The target was the Activator of Hsp90 ATPase homologue 1/2-like C-terminal domain-containing protein.

Target sequence: MNKTIKHQFEFPQSTEVVWEYLTNAELLAQWLMPNDIKPIVGHKFQFQSRPMPKFGFDGIVHCEILEIIDYKKLVYSWKGGMLDSVVVWTILPTDKGTLLTLEHKGFKGIKNLLPYIIMKKGWAKIGKTLFKQLNPA

Starting minibinder sequence: PPRPFTERERAILRIIAPYLATFGRAVARRLGMSYDEYLARRAGSEAGEEQALRDMLAKLLSDDDDQ

Computed backbone of the complex, before any changes:
Amino acid sequence: MNKTIKHQFEFPQSTEVVWEYLTNAELLAQWLMPNDIKPIVGHKFQFQSRPMPKFGFDGIVHCEILEIIDYKKLVYSWKGGMLDSVVVWTILPTDKGTLLTLEHKGFKGIKNLLPYIIMKKGWAKIGKTLFKQLNPA
Amino acid sequence: PPRPFTERERAILRIIAPYLATFGRAVARRLGMSYDEYLARRAGSEAGEEQALRDMLAKLLSDDDDQ
Repeated sequence: MNKTIKHQFEFPQSTEVVWEYLTNAELLAQWLMPNDIKPIVGHKFQFQSRPMPKFGFDGIVHCEILEIIDYKKLVYSWKGGMLDSVVVWTILPTDKGTLLTLEHKGFKGIKNLLPYIIMKKGWAKIGKTLFKQLNPA
Repeated sequence: PPRPFTERERAILRIIAPYLATFGRAVARRLGMSYDEYLARRAGSEAGEEQALRDMLAKLLSDDDDQ
């Protein structure tokens, strides 16, 4: 059993704006988590979320940039909790702006079924957070 | 007042807590508060932390924003 999360989000903004919100650490932190991302293949970085020491979680997601196609594709590993996984972001221009696709791969085995369910719902909701960040009322 | 977690609930929370923590900004938004306010609510007590996890799970499972 190996599950992949897939979500698609549409934005009225250009692909260049969406790319900046994926690759600029300050902009990424406004909708996801504090981090030190740099868009350089081989760059190792971390997301810092809330520590939960009672539950054995130090708050850190360990990542490494695996692939970049400027303004089109960003791939990095995602190691946190029980996950040893890969996040793939792809960006396509549309008539109305930009289509952003998320794939989060590597939810292996029954042990990752609950993590899969939680992460799938969380990614859908964080995509709405990004939309609201880019499109304030 | 919130009821204590059962042992089964605690075991599930132990498994999923890292993934709940990832989406704190989405949870804060759905609670109608700033992220800083959300983080501060959890700083003061063990009981407050358990209630925060219950609230996070409830908000993550809710479909309110899908409407």

Nothing here was measured at the bench: the structures and all effects on binding were computed predictions.

## Design 1: Position 25

We began in the binder's first helix, with R to V at position 25. The arginine had hydrogen-bonded to the backbone of target A29 and rested against Q30 and W31. Predicted affinity fell, so the starting design remained the current lead. Valine touched target M33 instead, and probably offered too little in exchange for the arginine's contacts.

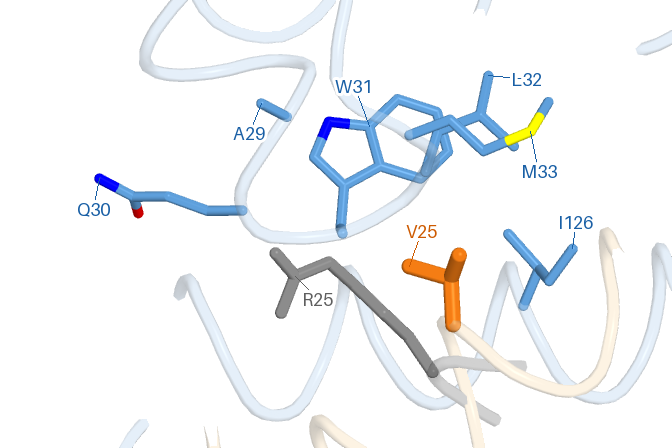
R to V at position 25, with the old side chain gray, the new one orange, and target residues, including A29 to M33, blue. These views use one predicted model apiece and draw its polar contacts as dashes; a bond that most other predictions lack is treated as absent in the text.

## Design 2: Position 25 again

That arginine, beside target A29, Q30 and W31, next underwent a different mutation: R to W at position 25. This was predicted to strengthen binding, and the design became the current lead. Tryptophan kept the bond to target A29, while the backbones of binder A21 and T22 gained hydrogen bonds to target S49. The benefit may have come from how the surrounding helix settled.

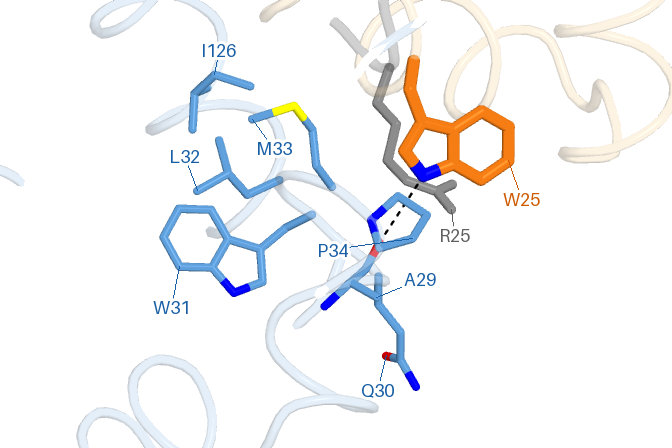
R to W at position 25, beside target A29 to P34.

## Design 3: Position 49

Over in the third helix came E to V at position 49. The glutamate had lain along the target loop from M52 to F55, hydrogen-bonding to the backbone of K54. Predicted affinity fell sharply, and the mutation was dropped. The binder could not be placed reliably, so we could only suspect that the lost grip on the loop was responsible.

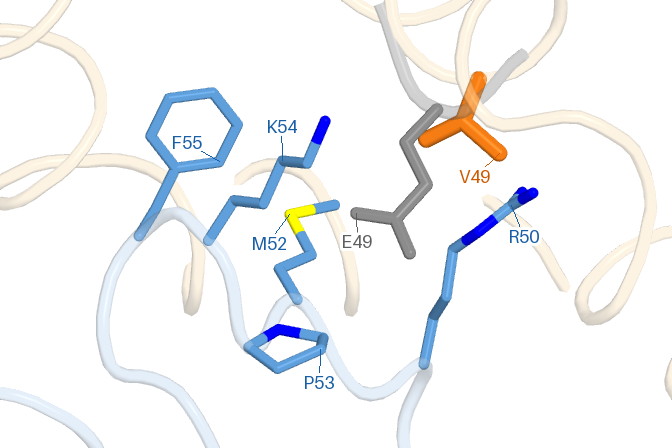
E to V at position 49, with target R50 and M52 to F55.

## Design 4: Position 59

Further along that helix was K to W at position 59, where lysine had only grazed target K125. This design was expected to be a much stronger binder and took over as the current lead. Tryptophan lay against target G122, K125 and I126, and its backbone hydrogen-bonded to K125. A broad ring plausibly suited the space over the glycine, and the swap also removed a positive charge near the target's lysine.

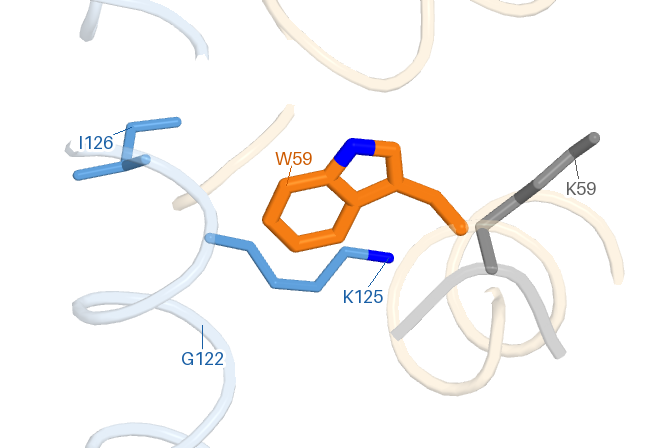
K to W at position 59, with target G122, K125 and I126.

## Design 5: Position 13

Back in the first helix, L to A at position 13 shortened a side chain touching target F55. The mutation was predicted to be neutral and was not kept. Alanine still reached F55, and binder F5 joined it there, perhaps making up for the lost bulk.

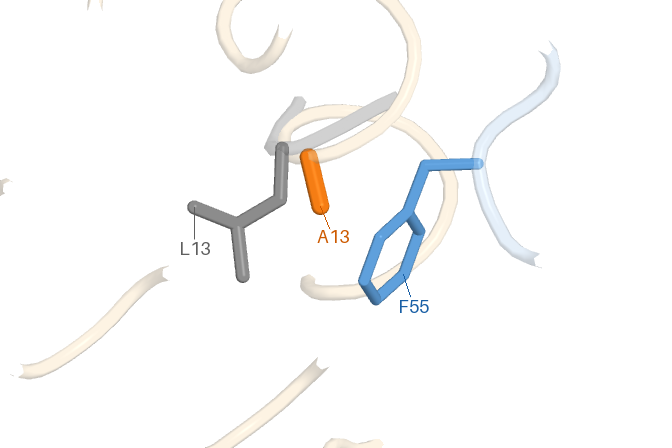
L to A at position 13, beside target F55.

## Design 6: Position 35

In the second helix came Y to W at position 35. The tyrosine had contacted target P34 and hydrogen-bonded to the backbone of Q48. Predicted affinity hardly moved, and the current lead stood. Tryptophan gave up that bond but sat against target P34 and S49, apparently an even trade.

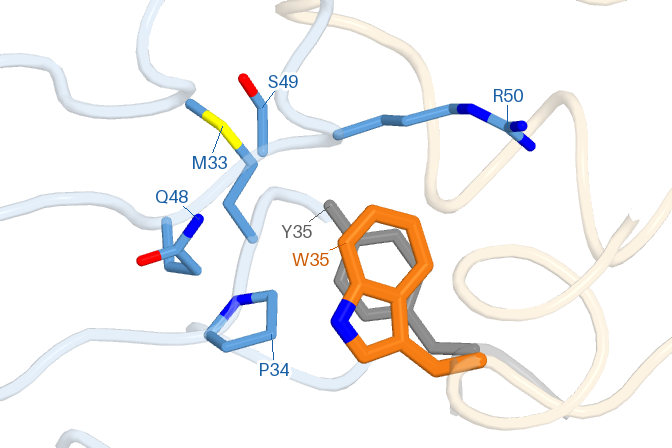
Y to W at position 35, near target P34, Q48 and S49.

## Design 7: Position 49 again

What about E to L at position 49, replacing the glutamate that spanned target M52 to F55? This was predicted to weaken binding, so glutamate stayed. Leucine held on to the target's hydrophobic M52 and F55 but lost P53 and K54, including the backbone hydrogen bond. That suggested the loop favored a polar partner as well as packing.

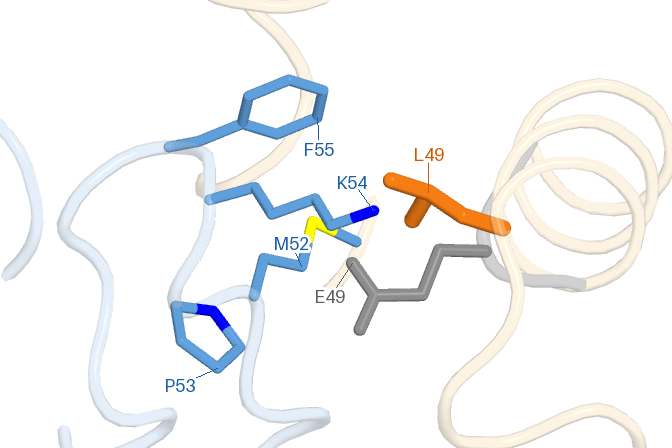
E to L at position 49, along target M52 to F55.

## Design 8: Position 59 again

Next was W to P at position 59, where the ring had covered target G122, K125 and I126. The mutation was predicted to be strongly deleterious and was discarded. Proline touched only K125, and the backbone bonds to that lysine from binder positions 59 and 62 disappeared. Besides offering less surface, proline may have distorted the end of the helix.

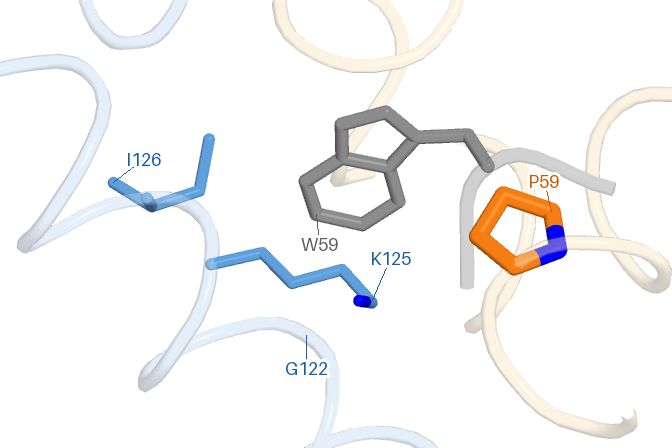
W to P at position 59, with target G122, K125 and I126.

## Design 9: Position 39

With L to M at position 39, we returned to the second helix and a leucine leaning on target R50. Predicted binding was essentially unchanged, and leucine stayed. Methionine reached target S49 as well as R50, but the added contact seemed to count for little.

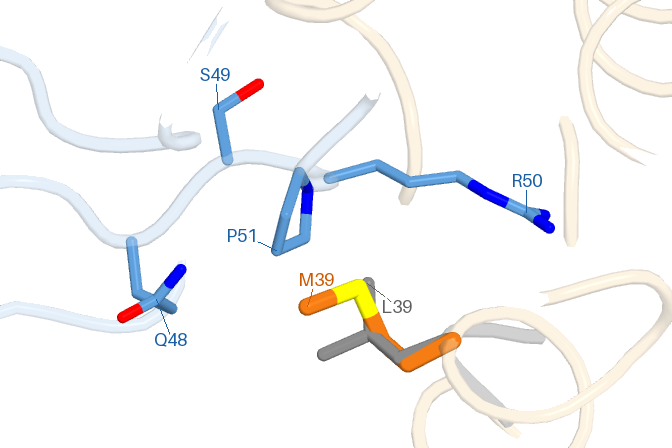
L to M at position 39, beside target Q48 to P51.

## Design 10: Position 61

At the end of the third helix, L to D at position 61 replaced a leucine that scarcely met target K125. The design was expected to bind about as well as the current lead and did not replace it. Aspartate merely brushed target K121, so this position probably lay too far toward the rim for its charge to matter.

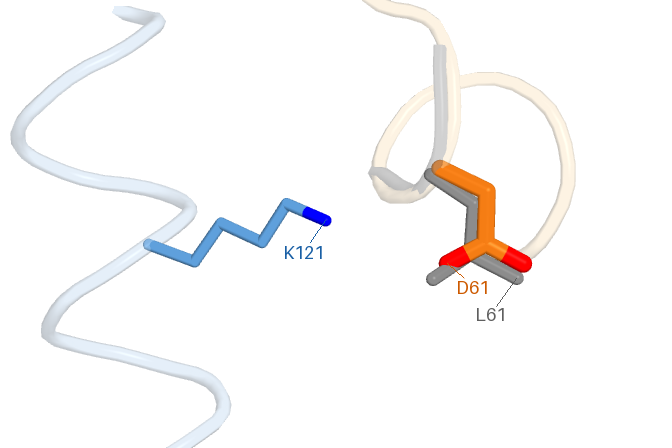
L to D at position 61, near target K121.

## Design 11: Positions 16, 19 and 49

Three mutations then arrived together: I to Y at position 16, Y to I at position 19, and E to Y at position 49. Binder I16 had touched target L114 and I118. Binder Y19 had nestled among target L83, P115, I118 and M119 while hydrogen-bonding to the backbone of M82, and binder E49 had held target M52 to F55.

This was expected to be a far weaker binder, and none of the three was kept. Each new side chain still met the target, but the hydrogen bonds to its M82 and K54 backbones were gone. Those losses may have contributed, although the blame could not be divided among the mutations.

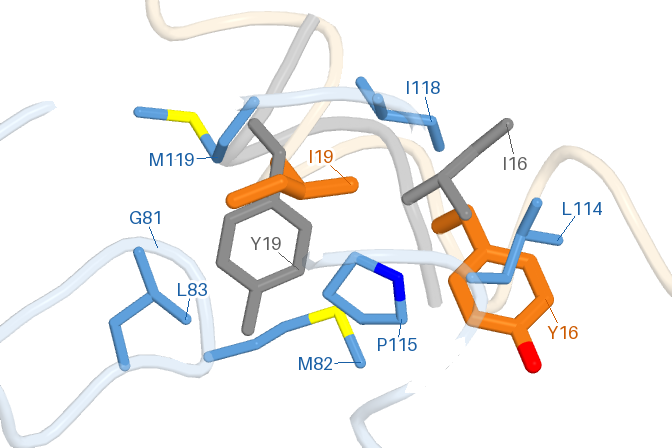
I to Y at position 16 and Y to I at position 19, near target M82, L83, L114, P115, I118 and M119.

## Design 12: Position 38

Then came Y to E at position 38. This tyrosine had rested on target R50 and hydrogen-bonded to it through its own backbone. Predicted affinity fell, leaving the current lead in place. Glutamate did form a salt bridge with R50, but the earlier interactions were lost, as was the packing of binder W25 against target Q30 and W31. Pairing charges costs them some of their hydration, so the bridge may not have repaid those losses.

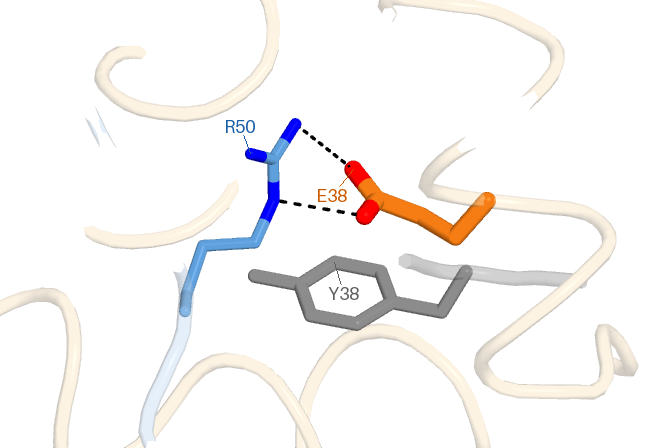
Y to E at position 38, beside target R50.

## Design 13: Position 39 again

Next door, L to R at position 39 replaced the leucine lying against target R50. The effect was predicted to be neutral, and the current lead was unchanged. Arginine still lay against R50 despite their like charges, perhaps because its long chain could pack while its tip pointed away.

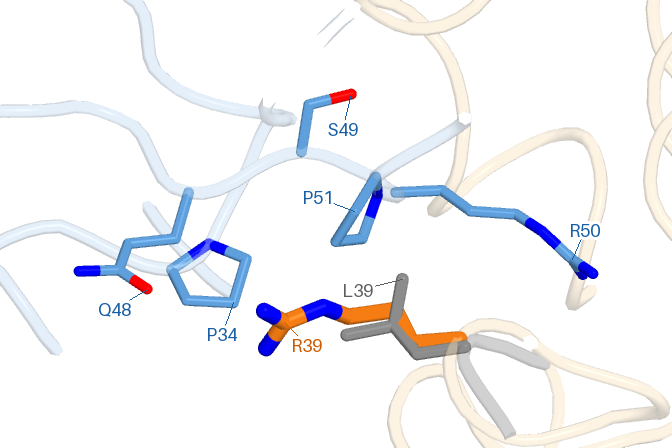
L to R at position 39, with target P34 and Q48 to P51.

## Design 14: Positions 25, 38 and 39

This design combined W to P at position 25, Y to F at position 38, and L to R at position 39. In the current lead, W25 touched target Q30 and W31 and hydrogen-bonded to the backbone of Q30, while binder Y38 and L39 both met target R50.

Predicted affinity rose, and all three mutations entered the current lead. Proline sat against target L32 and M33, and binder R29 now supplied a hydrogen bond to the backbone of target Q30. Phenylalanine retained the backbone bond to target R50, and the new arginine lay against that residue. Since the arginine alone had looked neutral, the rearrangement around position 25 was a plausible explanation, but no single mutation could be credited.

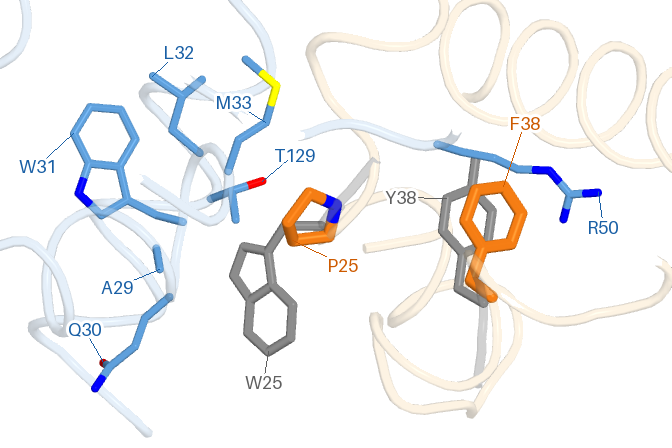
W to P at position 25 and Y to F at position 38, with target A29 to M33 and R50.

## Design 15: Position 67

At the binder's C-terminus, Q to S at position 67 altered a residue only just within reach of target K132. Predicted affinity held steady, and glutamine stayed. Serine made the same glancing contact, suggesting that the tip of the tail contributed little.

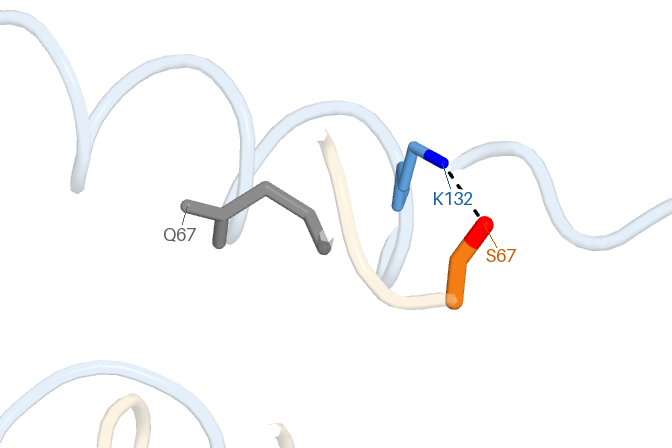
Q to S at position 67, near target K132, with the old binder laid onto the new pose.

## Design 16: Position 23

In the first helix, F to S at position 23 replaced a ring seated among target M119, G122, W123 and I126. The mutation was predicted to be deleterious and was set aside. Serine found no lasting contact, and binder Y19 and L60 both lost touch with target I118. A small polar group probably left this hydrophobic patch unfilled.

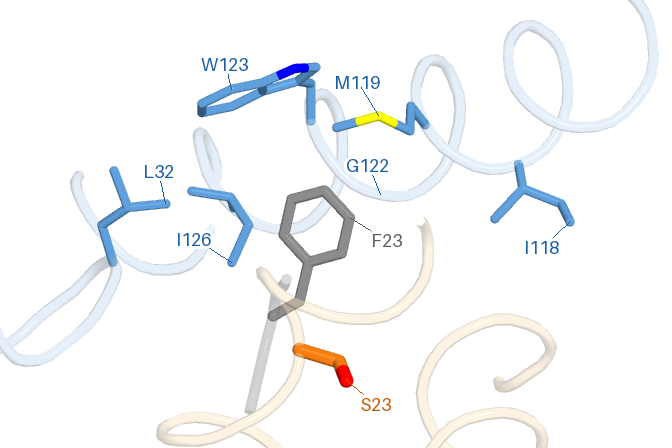
F to S at position 23, with target I118, M119, G122, W123 and I126.

## What the predictions favored

The best overall was design 14: PPRPFTERERAILRIIAPYLATFGPAVARRLGMSYDEFRARRAGSEAGEEQALRDMLAWLLSDDDDQ

It carried R to P at position 25, Y to F at position 38, L to R at position 39, and K to W at position 59. Its interface was modelled with confidence, and it was expected to be a much stronger binder than the starting design.

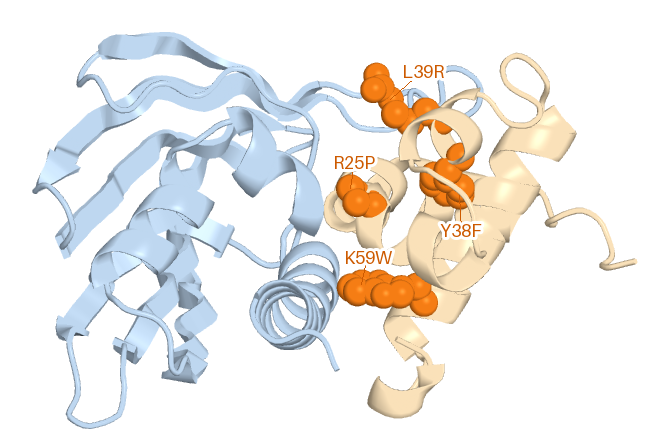
The final complex, with the target pale blue, the binder pale orange, and side chains that differ from the start as orange spheres.

So what did this target want? The predictions favored large aromatic side chains at binder positions 23 and 59, against the target helix bearing G122 and I126. They also favored residues that both packed and hydrogen-bonded to the target's loop backbones: glutamate at position 49 and, less certainly, tyrosine at position 19, which was never changed alone. An aromatic residue suited position 38, beside target R50. Position 25 did well with tryptophan, or with proline alongside its companion mutations, while positions 13, 35, 39, 61 and 67 tolerated the substitutions tried.

The choices to avoid, by these predictions, were serine at position 23, valine at 25, glutamate at 38 despite its salt bridge, hydrophobic replacements at 49, and proline at 59.